# Mutating a nanobody against a HIT family protein

The target is a histidine triad (HIT) family protein from Actinomycetota.

Target sequence: MDNDCPFCAIIEGTAPALIVAETADTVAFLDRRPVFKGHTLVVPREHVVTLPELPERLLAPYFASVQGITRAITAGLGAQGTFVAVNNVVSQSVAHLHTHVVPRTKGDGLRGFFWPRTKYADGEAEQYAERIHAAL

Starting nanobody, numbered sequentially rather than by an antibody scheme: QVQLVESGGGMVQPGGSLRLSCAASGFLLSYYPMSWVRRAPGKGPEWVSTIGRNGGRTDYADSVKGRFTISRDNAKNTLYLQMNSLKPEDTALYYCAKEDFQSPDELAYWGQGTQVTVSS

The predicted pose of the binder on its target:
Amino acid sequence: MDNDCPFCAIIEGTAPALIVAETADTVAFLDRRPVFKGHTLVVPREHVVTLPELPERLLAPYFASVQGITRAITAGLGAQGTFVAVNNVVSQSVAHLHTHVVPRTKGDGLRGFFWPRTKYADGEAEQYAERIHAAL
Amino acid sequence: QVQLVESGGGMVQPGGSLRLSCAASGFLLSYYPMSWVRRAPGKGPEWVSTIGRNGGRTDYADSVKGRFTISRDNAKNTLYLQMNSLKPEDTALYYCAKEDFQSPDELAYWGQGTQVTVSS
Repeated sequence: MDNDCPFCAIIEGTAPALIVAETADTVAFLDRRPVFKGHTLVVPREHVVTLPELPERLLAPYFASVQGITRAITAGLGAQGTFVAVNNVVSQSVAHLHTHVVPRTKGDGLRGFFWPRTKYADGEAEQYAERIHAAL
Repeated sequence: QVQLVESGGGMVQPGGSLRLSCAASGFLLSYYPMSWVRRAPGKGPEWVSTIGRNGGRTDYADSVKGRFTISRDNAKNTLYLQMNSLKPEDTALYYCAKEDFQSPDELAYWGQGTQVTVSS
């Protein structure tokens, strides 16, 4: 469908991929540059760019696949847990929706978030909450 | 260790047919699109054909289109090239090749090749 998308190429079979699971709606495959070994990407077969754009009909099959991969990583790799994340637009290296599922163990060196922390001014948090709620 | 072993080459008259095989070991063929490449005497490598991981997408060089058919049997871990209506210019050493998983822009692994000679 989209020849410039590396994940569409994986889905179509024109690029190499270590496929770990496939469904009618999704493909799951190993990340080529893993955070930890076993780092897996779950993608919709349709070329959908971000989570907000994912059609409602795909929500359940997509996140069922994500859930299945978290279970398989724990059982198959002996991971104690998983880090699950989606980047939308910012830090999204491929413009095709993908959920990262990363194996975790205590002491593995992932220091969580290097994201900067900020503070609200007086009353500012309530204003942010109201603005988000109003946009629902 | 990745191994690719080509076979099925030989001497054939113009207009004849041959079927090449490529046996893969050390990896699952199903993870990779696979290619045939040939090297004629005194020439550099020439891409011949590529097949997708599941066999659904095939591409051919213009010089062989309509005469050659690439196929795969993932259960047998084997790649094939059916060559029909062979011409003297098809004479070459034929290799199967795959990309590396972490560096997919290059055909990183090749076999030893199987010789195809088309002459009267």

All structures here, and all verdicts on whether a mutation helps, harms or preserves binding, are computed rather than measured.

## R53W and P104W

Q: What happens when tryptophan replaces both R53 in the binder's CDR2 and P104 in its CDR3?

A: Predicted binding is reduced. In the parent sequence, R53 hydrogen-bonds to the backbone of target I10, G13 and A15 and rests against G13 and I19, while P104 lies against target P16 and R32. The mutant cannot be placed reliably. The bulky rings may fit poorly, but neither can be blamed individually.

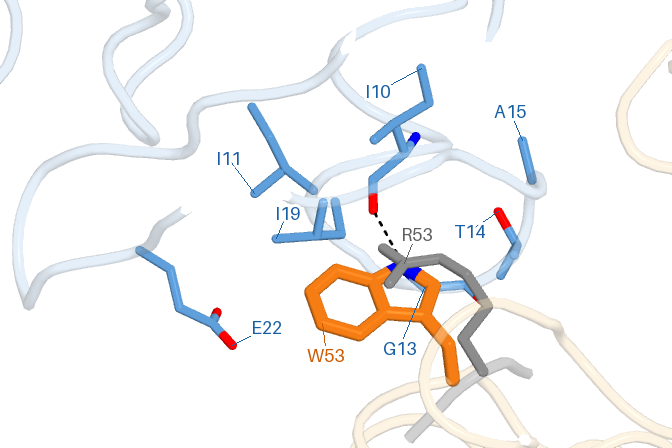
R53W near target I10, G13, A15 and I19, with the old side chain gray, the new one orange and target residues blue. Throughout, dashed lines are the polar contacts of just the one model drawn; the text follows the consensus of the predictions, so the two can differ.

## Q102S and P104E

Q: How does the binder fare with serine at 102 and glutamate at 104, both in CDR3?

A: This mutant is inferior by the score. Binder Q102 originally hydrogen-bonds to the backbone of target R32, and P104 touches target P16 and R32. No dependable binding pose emerges. Serine may be too short for that bond, or losing proline may loosen the loop.

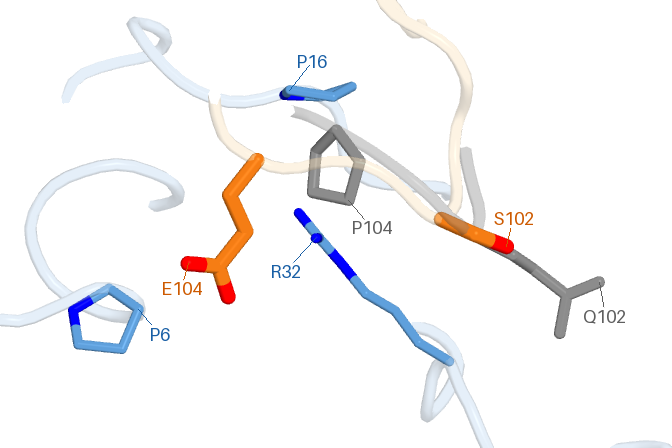
Q102S and P104E with target P6, P16 and R32.

## P33L and R53K

Q: What follows from pairing P33L in the binder's CDR1 with R53K?

A: The calculation disfavors the pair. Binder P33 normally sits against target T14, A15 and P16, the stretch that R53 also grips. Lysine keeps the charge but lacks arginine's branched hydrogen-bonding group, and leucine is bulkier than proline. Either could matter, as the mutant's placement is uncertain.

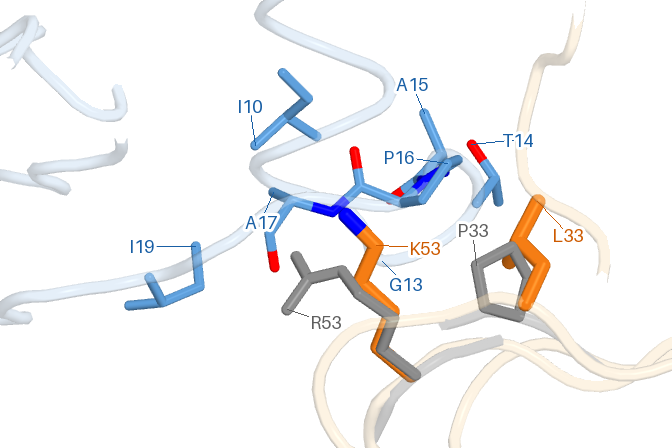
P33L and R53K, laid onto the parent's pose, near target I10, T14, A15 and P16.

## R57L and D105G

Q: What is the effect of R57L in the binder's CDR2 together with D105G in CDR3?

A: Predicted binding is improved, and both mutations enter the parent sequence. R57 touches target T14, whereas leucine reaches target E12 as well. Binder position 105 makes no lasting target contact before or after. The gain could reflect altered packing at 57 or an indirect effect of glycine on CDR3.

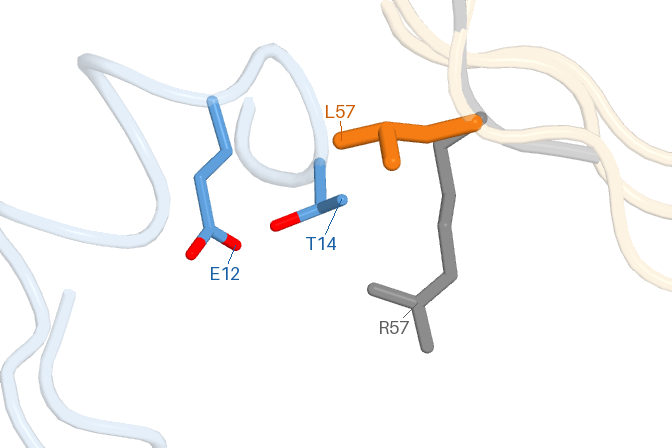
R57L beside target E12 and T14.

## Q102W

Q: How does tryptophan compare with glutamine at binder position 102?

A: The predicted effect is negative. The hydrogen bond to the backbone of target R32 gives way to packing against that residue. Although binder F101 picks up contacts with target P16 and A17, the added packing apparently cannot replace the polar bond.

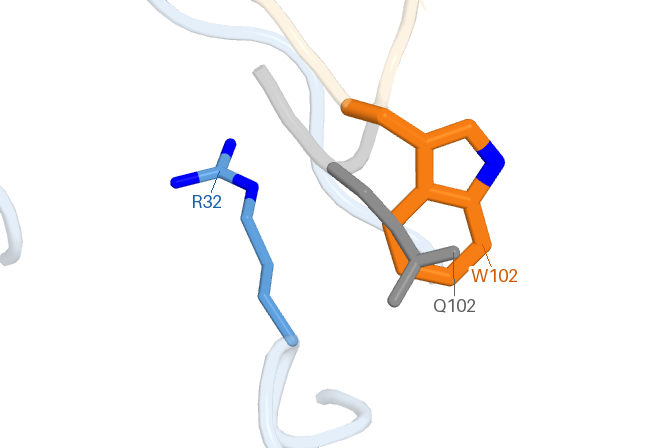
Q102W beside target R32.

## Y31M

Q: What does methionine do in place of Y31 in the binder's CDR1?

A: Predicted binding is sharply reduced. Y31 leans on target L18 and shares a main-chain hydrogen bond with target A17, while the mutant has no trustworthy pose. Methionine offers the same backbone atoms, so the aromatic ring may be what holds this segment in position.

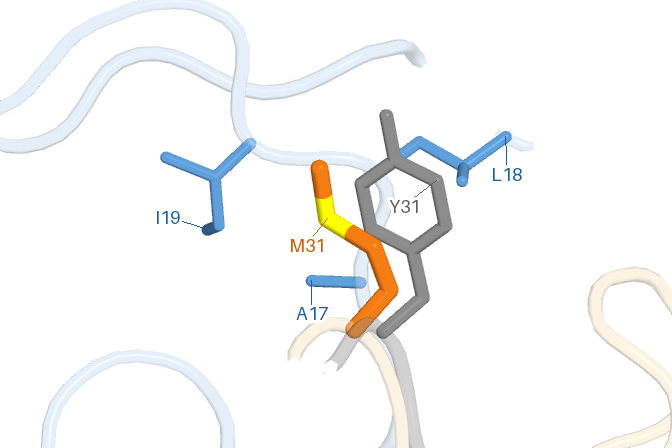
Y31M near target A17, L18 and I19.

## L57V

Q: Does shortening binder L57 to valine make a difference?

A: Predicted binding is essentially unchanged, so the parent sequence keeps leucine. Valine still meets target T14 but not E12, and binder R53 gains a contact with target P16. Packing against E12 therefore seems dispensable.

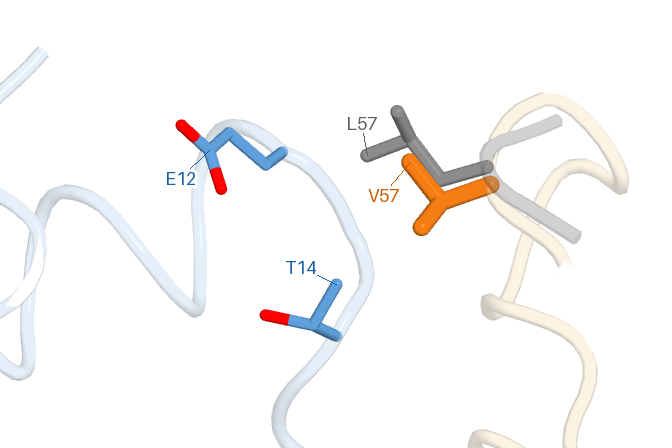
L57V beside target E12 and T14.

## R53M and F101I

Q: What happens when the binder takes methionine at 53 and isoleucine at 101?

A: The mutant is far inferior by the score. In the parent sequence, R53 bonds to the target backbone, and F101 in CDR3 nestles against target L18, L30 and R32. The mutations remove both the side-chain hydrogen-bond donors and the aromatic ring. No reliable complex is predicted, and this pair cannot separate the two losses.

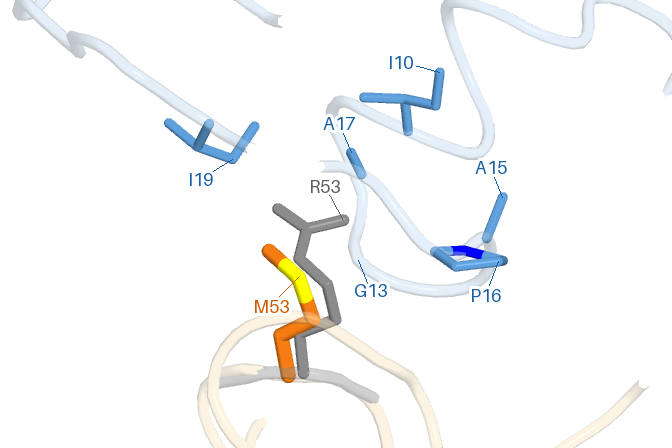
R53M from the double mutant, laid onto the parent's pose, near target I10, G13, A15 and I19.

## F101N

Q: How does a small polar asparagine perform at binder position 101?

A: It is disfavored by the calculation. Phenylalanine spans target L18, L30 and R32, but asparagine keeps only L18. The leucines and the hydrocarbon stem of the arginine probably suit a larger, less polar partner.

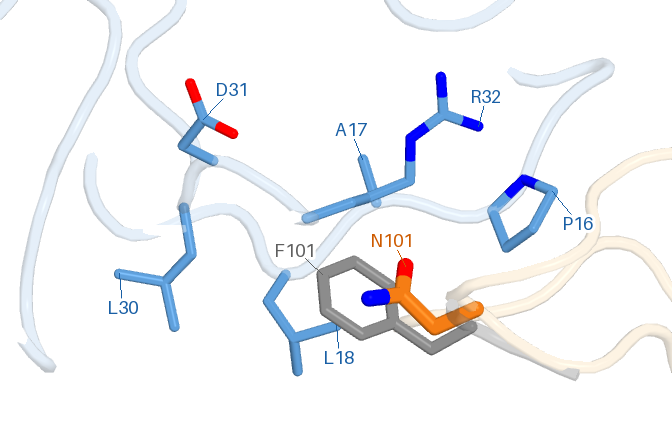
F101N with target L18, L30 and R32.

## Y31R and F101M

Q: What comes of replacing two binder aromatics, Y31 with arginine and F101 with methionine?

A: The predicted effect is strongly negative. Both original rings touch target L18, and F101 also covers target L30 and R32. The mutant's pose is unresolved. Flexible chains may substitute poorly for flat rings here, although each mutation's share is unknown.

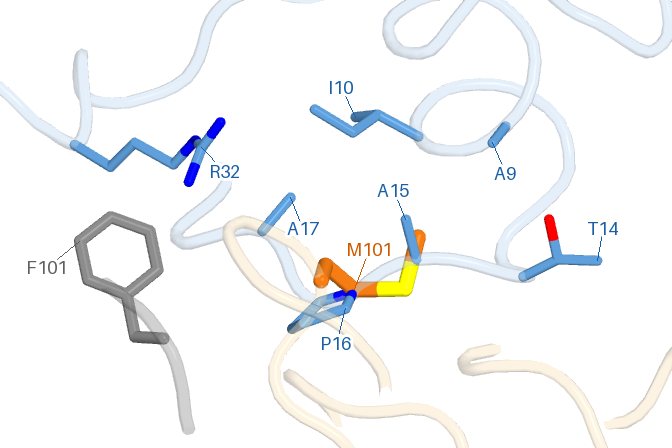
F101M, laid onto the parent's pose, with target residues including P16, A17 and R32.

## R53M

Q: What does the binder mutation R53M do alone?

A: Predicted binding is greatly reduced, even with F101 intact. Methionine is long and flexible like arginine, but its side chain cannot donate hydrogen bonds to the backbone of target I10 and A15. That loss plausibly explains why no convincing pose is found.

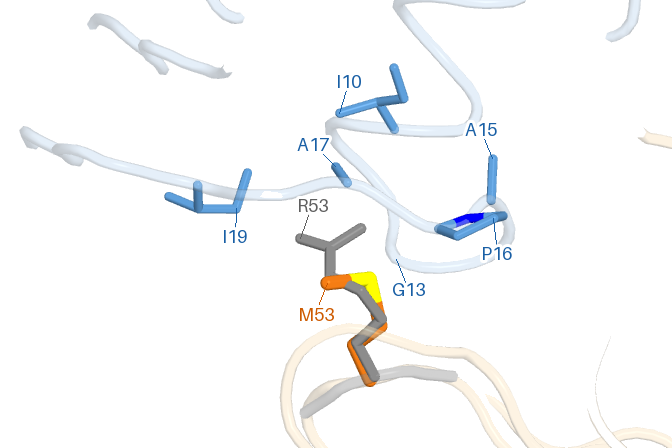
R53M, laid onto the parent's pose, near target I10, G13, A15 and I19.

## F101W

Q: How does tryptophan compare with phenylalanine at binder position 101?

A: It is superior by the score, and W101 joins the parent sequence. Its partners are still target L18, L30 and R32. The larger ring may cover this surface more fully, which would fit the predicted loss with the smaller asparagine.

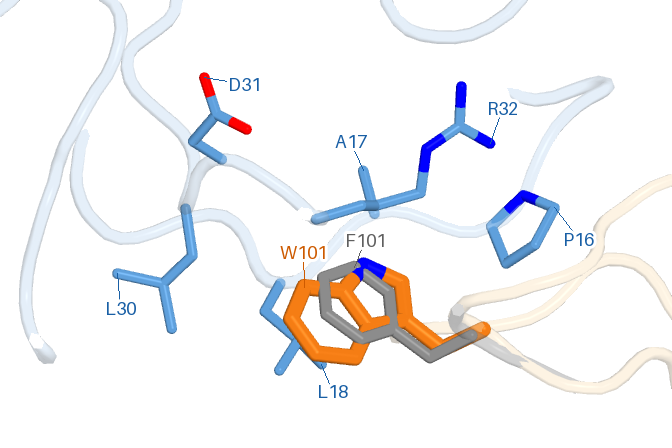
F101W with target L18, L30 and R32.

## L57K

Q: What happens when binder L57 becomes lysine?

A: The predicted effect is positive, and K57 is carried forward. Lysine keeps the contact with target T14 and gives up the one with E12, so the contacts do not explain the gain. Attraction to the acidic E12 is conceivable, but no salt bridge appears, and the original arginine was also positively charged.

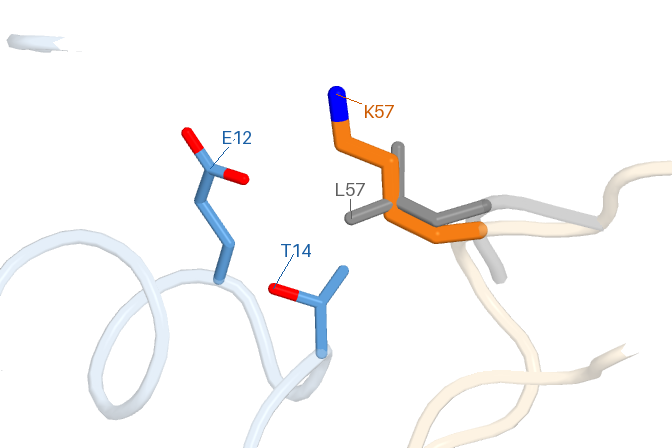
L57K beside target E12 and T14.

## R53V

Q: How does a short, branched valine fare at binder position 53?

A: The calculation strongly disfavors it. Valine preserves the main-chain hydrogen bond and packing with target G13, but loses the bonds to target I10 and A15 and the contact with I19. New packing of binder W101 on target P16, and of binder Q102 on target R32, does not compensate. This points to arginine's side chain as an anchor.

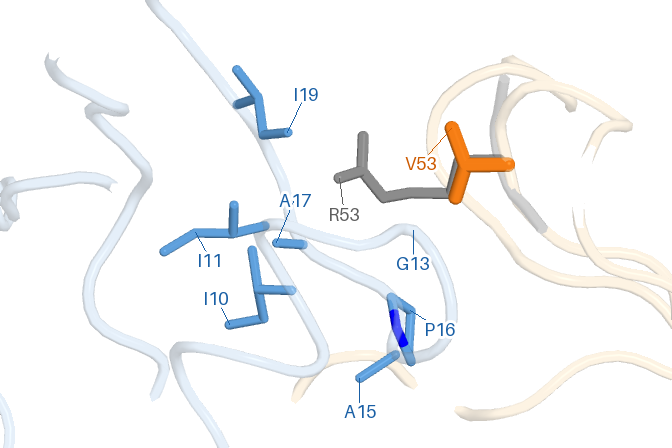
R53V near target I10, G13, A15 and I19.

## S30K and S103N

Q: What is the result of S30K in the binder's CDR1 combined with S103N in CDR3?

A: The pair is favored by the calculation, and both mutations pass into the parent sequence. Neither serine contacts the target consistently, nor does K30. N103 only grazes target R33, and binder W101 loses its contact with target L30. These changes do not account for the gain, and neither mutation can be credited alone.

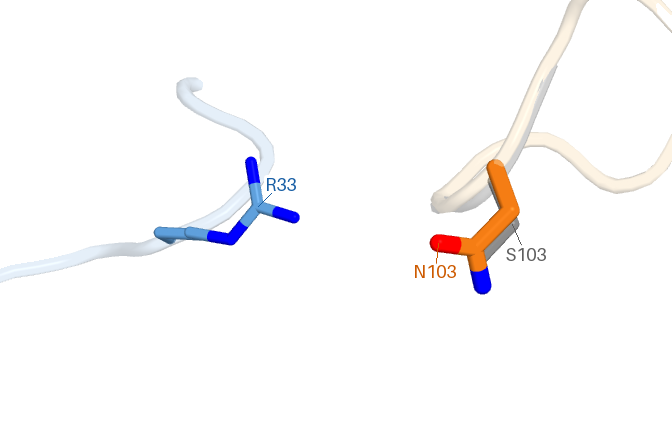
S103N beside target R33.

## E99V

Q: What does valine do in place of E99 in the binder's CDR3?

A: Predicted binding is reduced, so E99 stays. Both side chains touch target P16, and binder W101 even regains target L30. The contacts leave the loss unexplained, though glutamate might help support the shape of CDR3.

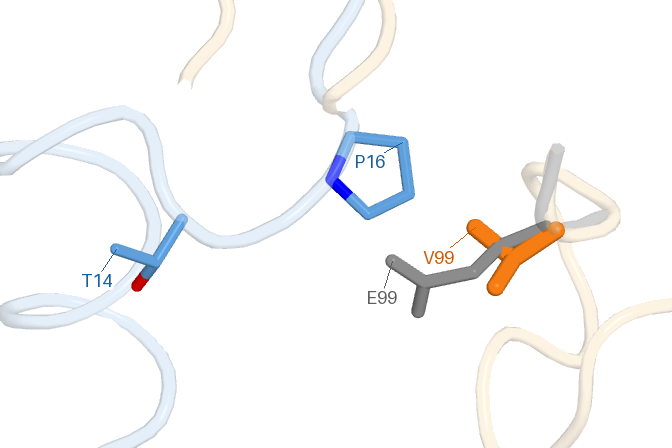
E99V near target T14 and P16.

## S30K, R57K, F101W, S103N and D105G together

The best design carries these five mutations. It is far superior to the starting nanobody by the score, and its interface is predicted with confidence.

Final sequence: QVQLVESGGGMVQPGGSLRLSCAASGFLLKYYPMSWVRRAPGKGPEWVSTIGRNGGKTDYADSVKGRFTISRDNAKNTLYLQMNSLKPEDTALYYCAKEDWQNPGELAYWGQGTQVTVSS

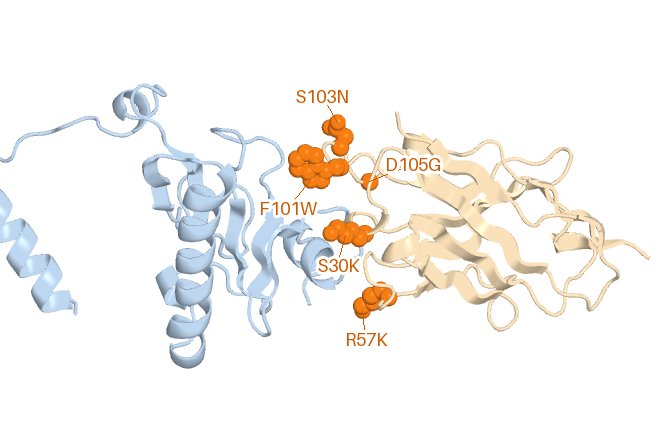
The whole final complex, with the target pale blue, the binder pale orange and side chains that differ from the start as orange spheres.

## What this target wants from a binder

The predictions favor a binder that hydrogen-bonds to exposed target backbone between I10 and A17 and at R32, while covering target P16, L18 and R32.

On the binder, the clearest preference is arginine at 53, probably for its reach and hydrogen-bond donors. Aromatic rings are favored against target L18, with tyrosine at binder position 31 and tryptophan at 101. Glutamine at 102 and glutamate at 99 are each preferred to the hydrophobic replacement tried. Position 57 is more tolerant, with lysine ahead of leucine and valine about level with leucine.

Binder Y32, P33 and P104 also surround target P16, although Y32 is untested and the prolines are changed only in double mutants. Likewise, binder K30, N103 and G105 are favored only as members of pairs.

The predictions argue against replacing binder R53, removing the rings at 31 or 101, or trading a hydrogen bond to the target backbone for extra bulk.